# A nanobody against the strands of a WYL domain

How can a binder grip a site built mainly from β-strands, where greasy side chains lie among charged ones and backbone groups need hydrogen-bond partners? That is the problem posed by this target, a WYL domain-containing protein from Bacillaceae. The binder is a nanobody of 126 residues. Every structure and binding effect described here comes from prediction, and none from measurement.

Target sequence: MPFLFDASQNDGVILEIIYEAKGGVLSQRRIRIKSYNDKHFIAFCLERKQTRMFRIDRLLSIAPIKHAK

Starting nanobody: QVQLVESGGGLVQAGGSLRLSCAASGRTFSTVIMGWFRQAPGKEREIVGAIDVRSGKAYYADSVRGRVTISRDYAQNTVYLQMNSLKPEDTAVYYCAAAELLSSGGGGRLFRFAYWGQGTQVTVSS

Predicted structure:
């Protein structure tokens, strides 16, 4: 979803994602996007206070937490 | 118009089992991903698991993995959450949700949970 990724990267929109981690385990995280390409994104995880790389093809769900005006 | 109705909640002892149902009605037949969420008092709503209703592939949060099973009856537009080995910390209102497709970027399918049921209370006593 390039629109949401761009909003997060450029405007700091916080995203809530549901992500399939190793072993088929779902994680629910609040993130800000730092960068992305067609296969991966790099995001700061608000709860963990860590930056991580994620695979786009393992992203199940994405939504903005902070409502845009 | 899409309606989701959860049922099967109740009071159960720790170590017990409970099966929740979510019946979908209205124009739900384009929905591919169904999810189960829960919200305990004073906490934010969290994912329990999700299922691709066409393939039957299910996904689970770490906190419930090994203790729950999500299944579906595709013909009846119903999904189930079987919960076993229940703990007091599983006490919450459980919500069924249906996702809408946002885009197919990167060859994958990306969703947003847009439709929600009213919830069903599960209370696990020690």
């Amino acid at each position: 979803m390039p629109f949401l990724f761009d909003a997060s990267q450029n405007d700091g929109v916080i995203l809530e994602i549901i992500y399939e981690a190793k072993g088929g385990v779902l994680s629910q995280r609040r993130i800000r996007i730092k960068s992305y390409n067609d296969k991966h994104f790099i995001a700061f995880c608000l709860e963990r206070k860590q930056t991580r790389m994620f695979r786009i093809d393992r992203l199940l769900s994405i939504a903005p937490i902070k409502h845009a005006k | 118009q899409v309606q989701l109705v959860e049922s099967g909640g109740g009071l159960v002892q720790a170590g017990g089992s409970l099966r929740l149902s979510c019946a979908a009605s209205g124009r739900t037949f384009s929905t591919v991903i169904m999810g189960w969420f829960r919200q305990a008092p004073g906490k934010e709503r969290e994912i329990v698991g999700a299922i691709d209703v066409r393939s039957g592939k299910a996904y689970y949060a770490d906190s419930v993995r090994g203790r729950v099973t999500i299944s579906r009856d595709y013909a009846q537009n119903t999904v189930y959450l079987q919960m076993n080995s229940l703990k007091p910390e599983d006490t919450a209102v459980y919500y069924c949700a249906a996702a809408e497709l946002l885009s197919s970027g990167g060859g994958g399918r990306l969703f947003r949970f847009a439709y929600w049921g009213q919830g069903t209370q599960v209370t696990v006593s020690s």

Numbering runs sequentially along each chain, with no antibody scheme. At the start, the nanobody's framework lies against target Ile18, Val25, Leu26 and Gln28, and its Glu44 forms a salt bridge with target Arg30. Its CDR3 loop meets target Met1 and the stretch from Leu59 to Ala63.

Each mutant is made from, and compared with, the best design so far, called the incumbent. Mutations are always in the binder.

## CDR1 and the strand-facing part of CDR3

Problem: Thr31 in CDR1 has no steady contact with the target. What does Thr31→Ile do?

Solution: It is predicted to strengthen binding, and this mutant becomes the incumbent. Ile31 makes no steady contact either, so the contacts do not explain the gain.

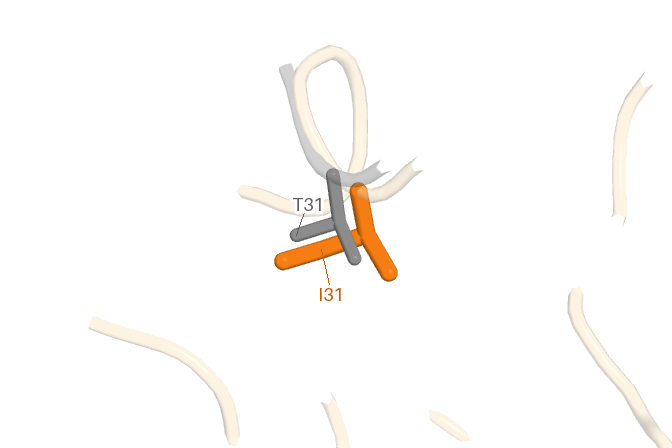
Thr31→Ile, with no target residue near enough to draw; close-ups show the old side chain in gray, the new in orange and target residues in blue. Only one of the repeated predictions is pictured each time, with dashes for its possible hydrogen bonds; some don't hold up in repeat predictions, and the text doesn't count them.

Problem: Phe111 in CDR3 hydrogen-bonds, backbone to backbone, with target Leu60 and Ile62. How does Phe111→Thr fare?

Solution: Predicted binding weakens greatly. Thr111 still bonds to the backbone of both residues, but binder Leu110 leaves target Ser61. New contacts, from binder Lys57 to target Glu20 and binder Tyr59 to target Leu60, do not compensate. A polar side chain may be ill suited to lying beside Leu60.

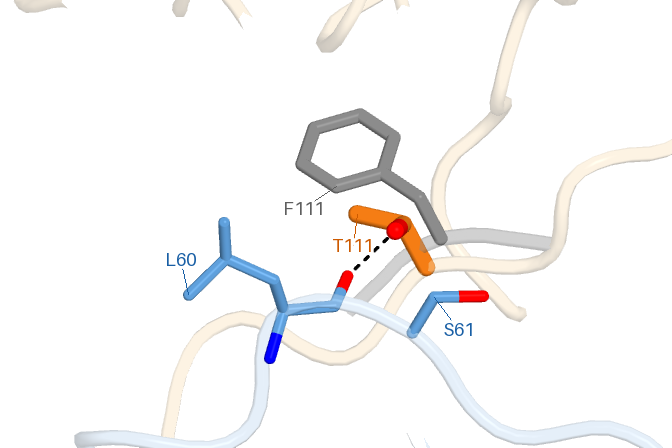
Phe111→Thr with target Leu60 and Ser61.

Problem: Arg109 only grazes target Leu59 and Leu60. What follows from Arg109→Leu?

Solution: The mutation is predicted to weaken binding. Leu109 merely brushes target Leu59, and binder Leu110 loses target Ser61. The leucine finds little to bury itself against, and the lost positive charge may have been useful near the target's acidic groups.

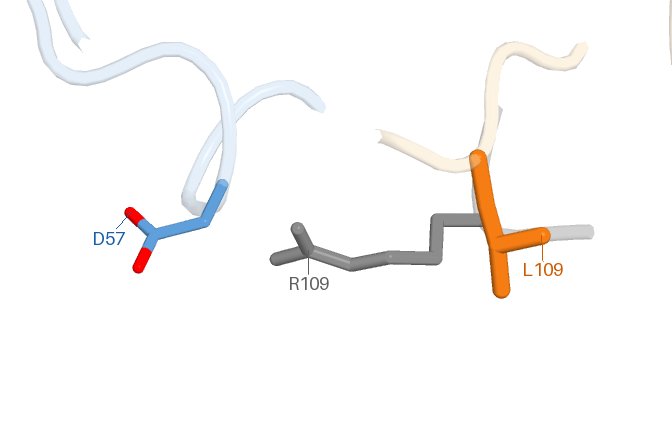
Arg109→Leu with target Asp57.

Problem: Leu102 lightly touches target Ile62. Does Leu102→Ile, which moves the side chain's branch point, make a difference?

Solution: Predicted binding stays about level, so the incumbent remains. Ile102 skims target Leu4 and Ile62, while binder Phe111 loses its backbone bond to target Leu60. This peripheral position seems to accept either isomer.

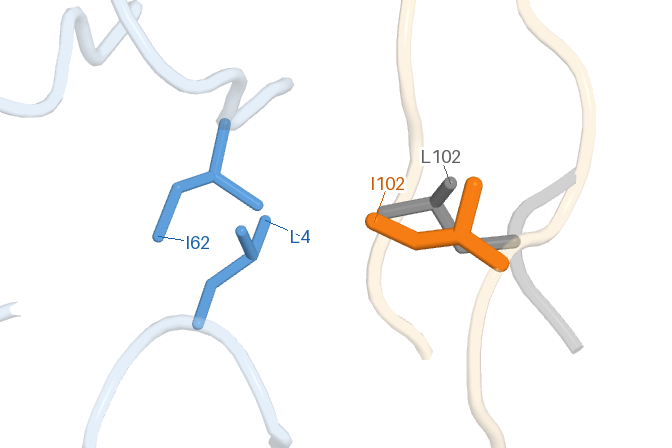
Leu102→Ile with target Leu4 and Ile62.

## CDR3 and the target's N-terminus

Problem: Ser104 has no lasting target contact, and Arg112 rests against target Ala63. What comes of Ser104→Trp + Arg112→Val?

Solution: The pair is predicted to weaken binding severely. Trp104 does settle against target Met1, Pro2, Phe5 and Ile56, but Val112 only grazes target Ser61 and Ile62, and binder Leu110 loses Ser61. Either mutation could be responsible; added hydrophobic contact does not guarantee a better design.

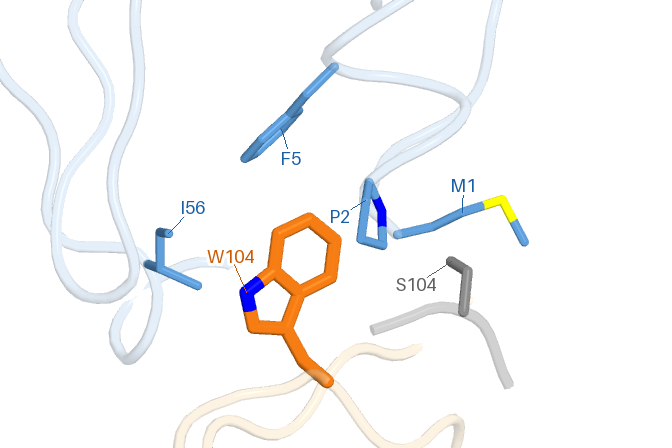
Ser104→Trp with target Met1, Pro2, Phe5 and Ile56, the old binder laid onto the new pose.

Problem: Arg112→Ser shortens the side chain that lies on target Ala63. What is the effect?

Solution: Binding is predicted to weaken sharply, and the complex cannot be modelled with confidence. Since this mutation stands alone, it shows that position 112 matters to the prediction. Arginine's long arm or its charge may help seat the loop.

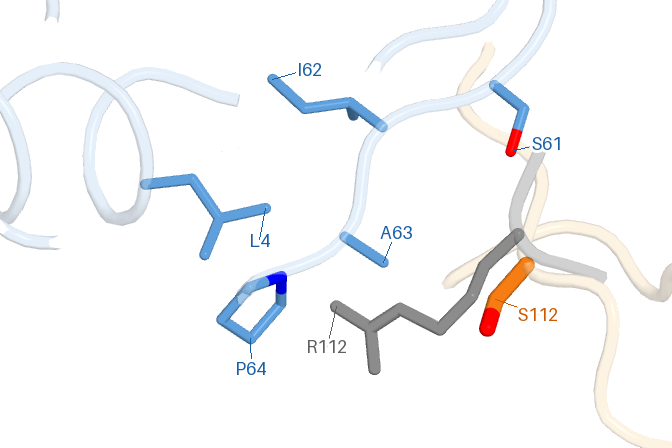
Arg112→Ser with target Leu4, Ser61, Ile62, Ala63 and Pro64.

Problem: Ser104 holds no steady contact, while Gly105 just reaches target Met1 and Pro2. How does Ser104→Tyr + Gly105→Arg compare?

Solution: Weaker binding is predicted. Tyr104 lies against target Met1 and Pro2, and Arg105 finds no steady partner. The loop may need glycine's flexibility or may dislike a ring at 104; this pair cannot tell us which.

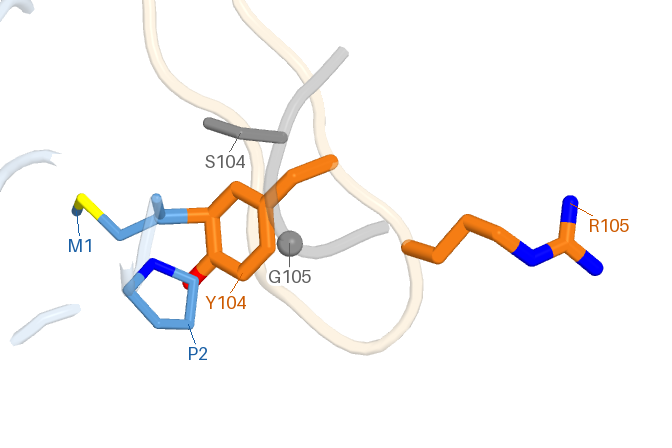
Ser104→Tyr + Gly105→Arg with target Met1 and Pro2.

Problem: Leu110 nestles against target Met1, Leu59, Ser61 and Ile62, and Arg112 against Ala63. What happens with Leu110→Ala + Arg112→Pro?

Solution: Together they are predicted to weaken binding. Ala110 keeps leucine's partners, but Pro112 only skims target Ser61 to Ala63, and binder Phe111 loses its backbone bond to target Ile62. Binder Lys57 gains target Glu20, and Tyr59 gains target Leu60. Proline might distort the backbone pairing, or alanine might fill too little space.

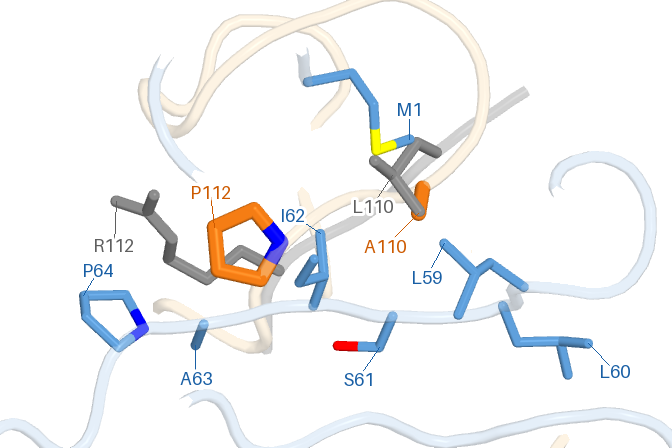
Leu110→Ala + Arg112→Pro with target Met1 and Leu59 through Pro64.

Problem: Leu110→Phe puts a ring into that same space among target Met1, Leu59, Ser61 and Ile62. How does the site respond?

Solution: The ring is predicted to weaken binding. Phe110 reaches target Phe5 and Ile56, and binder Tyr59 gains target Leu60. However, Phe110 gives up target Ser61, and binder Phe111 loses its backbone bond to target Leu60. The extra bulk probably shifts the loop along the strand.

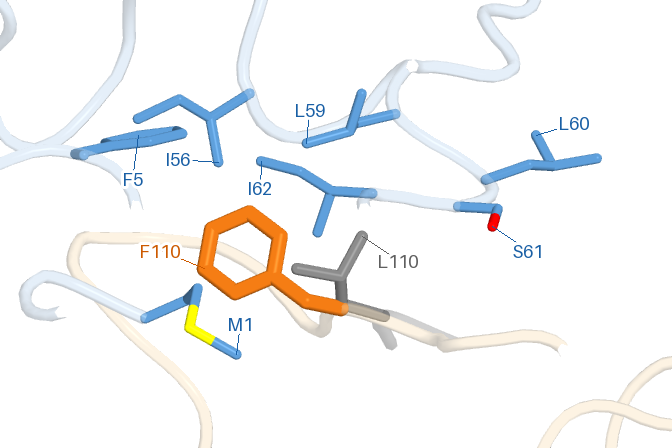
Leu110→Phe with target Met1, Phe5, Ile56 and Leu59 through Ile62.

Problem: Gly105 brushes target Met1 and Pro2, and Arg109 brushes Leu59 and Leu60. What results from Gly105→Leu + Arg109→Tyr?

Solution: Predicted binding falls steeply. Leu105 leans on target Phe5 and Ile56, while Tyr109 hardly reaches target Leu59. Earlier mutants lacking either Gly105 or Arg109 also lose ground, so both mutations may contribute.

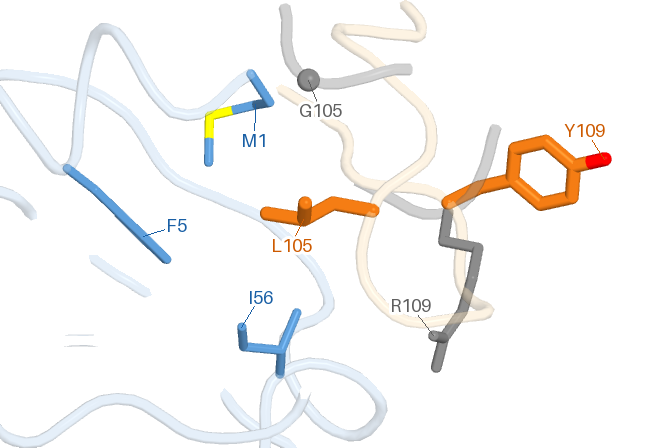
Gly105→Leu + Arg109→Tyr with target Met1, Phe5 and Ile56, the old binder laid onto the new pose.

## Around target Ile18, Leu60 and Ser61

Problem: Ile33 in CDR1 makes only light contact with target Leu60. What does Ile33→Asp do?

Solution: It is predicted to weaken binding drastically, leaving no trustworthy model of the complex. A carboxylate is costly to strip of water, and here it would probably sit among nonpolar groups. A light contact need not mean a tolerant position.

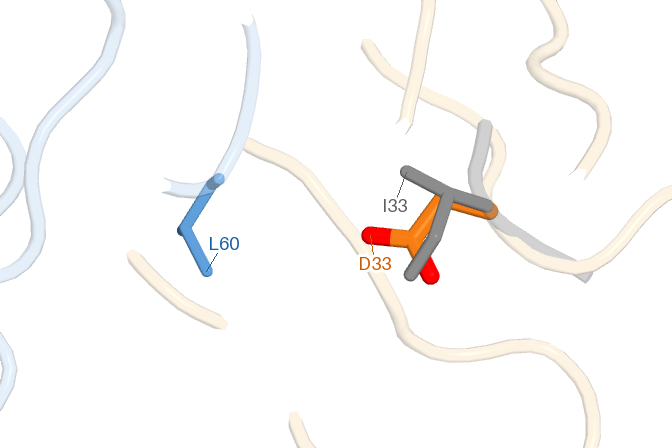
Ile33→Asp with target Leu60.

Problem: Phe111 pairs with the backbone of target Leu60 and Ile62, and Phe113 lies on target Ile18 and Ser61. How does Phe111→Val + Phe113→Trp fare?

Solution: This combination is predicted to strengthen binding and becomes the incumbent. Val111 keeps the backbone bond to target Leu60, though not to Ile62, and now packs against Leu60. Trp113 covers target Ile18 and hydrogen-bonds to Ser61. Elsewhere, binder Arg109 forms a salt bridge with target Glu20, Tyr59 meets target Gly24, and Leu110 meets target Leu60.

Valine is a nonpolar lookalike of threonine, and tryptophan combines a broad ring with a hydrogen-bond donor. Both plausibly suit this surface, but the credit belongs to the pair.

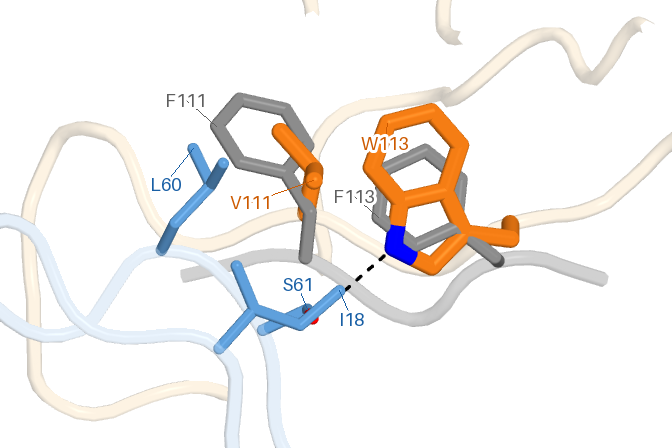
Phe111→Val + Phe113→Trp with target Ile18, Leu60 and Ser61.

Problem: Ser104 still lacks a steady partner, and Leu110 now contacts target Leu59 through Ile62. What follows from Ser104→Val + Leu110→Val?

Solution: Predicted binding is essentially unchanged, and the incumbent stays. Val104 finds no steady contact, while Val110 touches target Met1, Leu59, Ser61 and Ile62. Binder Val111 and Trp113 gain packing on target Ser61, but Val111 stops packing on target Leu60, Leu102 leaves target Met1, and Arg109 loses its salt bridge. Gains and losses seem to cancel.

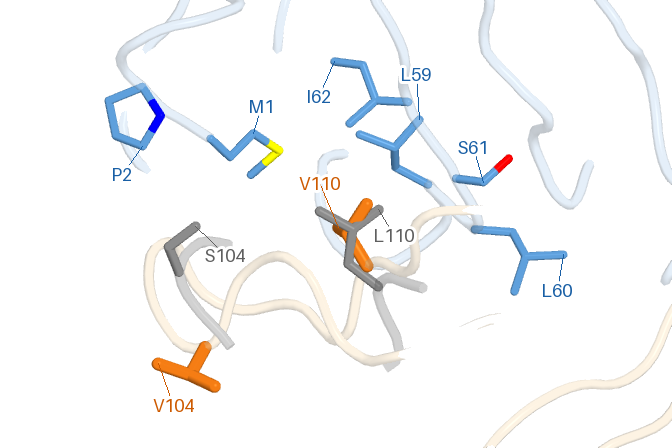
Ser104→Val + Leu110→Val with target Met1, Pro2 and Leu59 through Ile62.

Problem: Leu102 now touches target Met1, and Trp113 engages target Ile18 and Ser61. What is the effect of Leu102→Ile + Trp113→Val?

Solution: Much weaker binding is predicted, with no reliable placement of the nanobody. Leu102→Ile alone makes little difference in the earlier incumbent, so suspicion falls on Val113, which is probably too short to span Ile18 and Ser61.

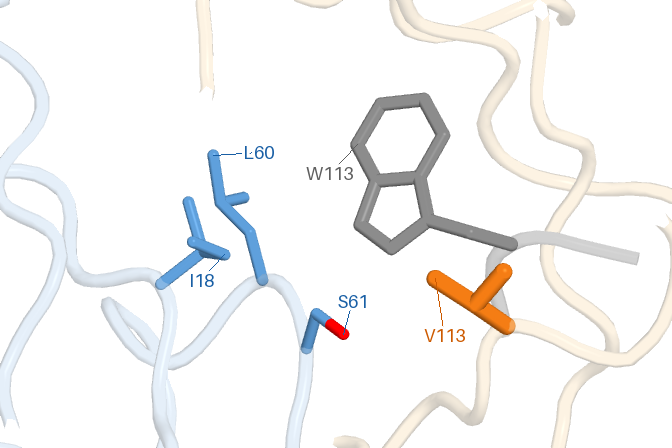
Trp113→Val with target Ile18, Leu60 and Ser61.

Problem: Val32 in CDR1 has no steady target contact, while Trp113 covers target Ile18 and bonds to Ser61. How does Val32→Ala + Trp113→Phe compare?

Solution: These mutations are predicted to weaken binding. Ala32 stays out of contact, and Phe113 lies on target Ile18 and Ser61 without the hydrogen bond. Binder Lys57 gains a salt bridge to target Glu20, while Leu102 loses target Met1. The missing donor is a plausible cause, although Ala32 could act indirectly.

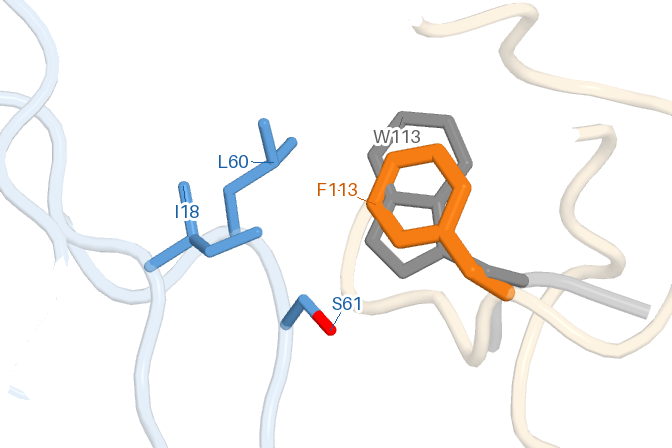
Trp113→Phe with target Ile18, Leu60 and Ser61.

Problem: Trp113→Thr offers a hydroxyl in place of the ring that meets target Ile18 and Ser61. What happens?

Solution: This single change is predicted to weaken binding greatly, and the binding geometry becomes uncertain. The ability to hydrogen-bond appears insufficient without a large ring to cover Ile18.

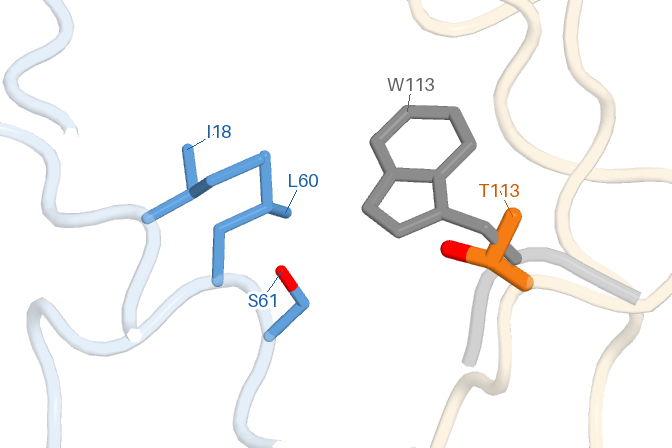
Trp113→Thr with target Ile18, Leu60 and Ser61, the mutant laid onto the earlier design's pose.

## CDR2 and CDR3

Problem: Tyr59 in CDR2 rests on target Glu20, Gly24 and Leu26, and Leu110 on target Leu59 through Ile62. What comes of Tyr59→Pro + Leu110→Thr?

Solution: The pair is predicted to strengthen binding and takes over as incumbent. Pro59 keeps tyrosine's partners, and neighboring binder Tyr60 adds a backbone bond to target Gly24. Thr110 contacts target Met1, Leu59, Ser61 and Ile62 and hydrogen-bonds to the backbone of Leu59. Binder Lys57 replaces Arg109 in the salt bridge to target Glu20, and Val111 shifts its packing from target Leu60 to Ser61.

Proline may steady the backbone for pairing, and threonine adds a hydroxyl to a compact shape. Neither is tested alone.

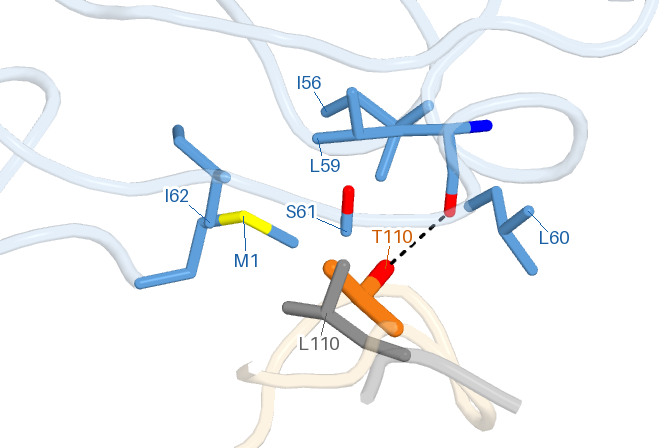
Leu110→Thr with target Met1, Ile56 and Leu59 through Ile62.

## What the target wants

The best design carries Thr31→Ile + Tyr59→Pro + Leu110→Thr + Phe111→Val + Phe113→Trp. It is predicted to bind far more strongly than the starting nanobody, and its interface is modelled with confidence.

Final sequence: QVQLVESGGGLVQAGGSLRLSCAASGRTFSIVIMGWFRQAPGKEREIVGAIDVRSGKAPYADSVRGRVTISRDYAQNTVYLQMNSLKPEDTAVYYCAAAELLSSGGGGRTVRWAYWGQGTQVTVSS

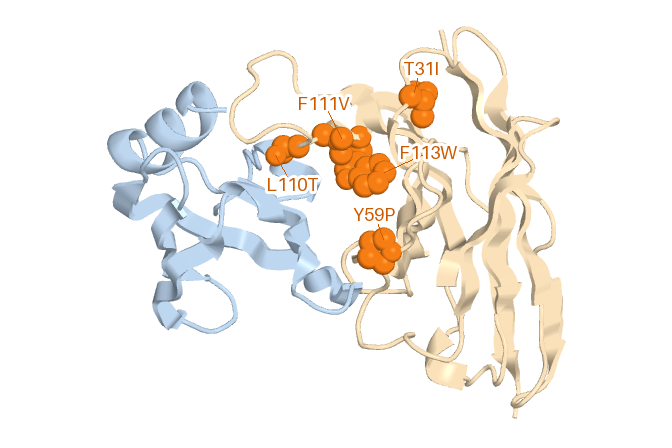
The final complex, target in pale blue and binder in pale orange, with side chains that differ from the start as orange spheres.

The predictions favor backbone pairing on both sides of the site: binder Tyr60 with target Gly24 and Leu26, and binder Val111 with target Leu60 and Ile62. Framework Phe37 and Ile47 cover target Ile18, while binder Glu44 and Lys57 meet the opposite charges of target Arg30 and Glu20.

Among the binder positions varied, they favor a large aromatic at 113, preferably tryptophan, alongside a nonpolar side chain at 111. Compact threonine at 110 does well together with proline at 59. Isoleucine is preferred at 31 and 33, and the arginines at 109 and 112 are worth keeping.

They disfavor small side chains at 113, aspartate at 33, phenylalanine at 110 and threonine at 111. Mutants with a ring at 104 or a replacement for Gly105 also fare worse, though always with a second mutation present, so the predictions give no support for pressing bulk against the target's N-terminus.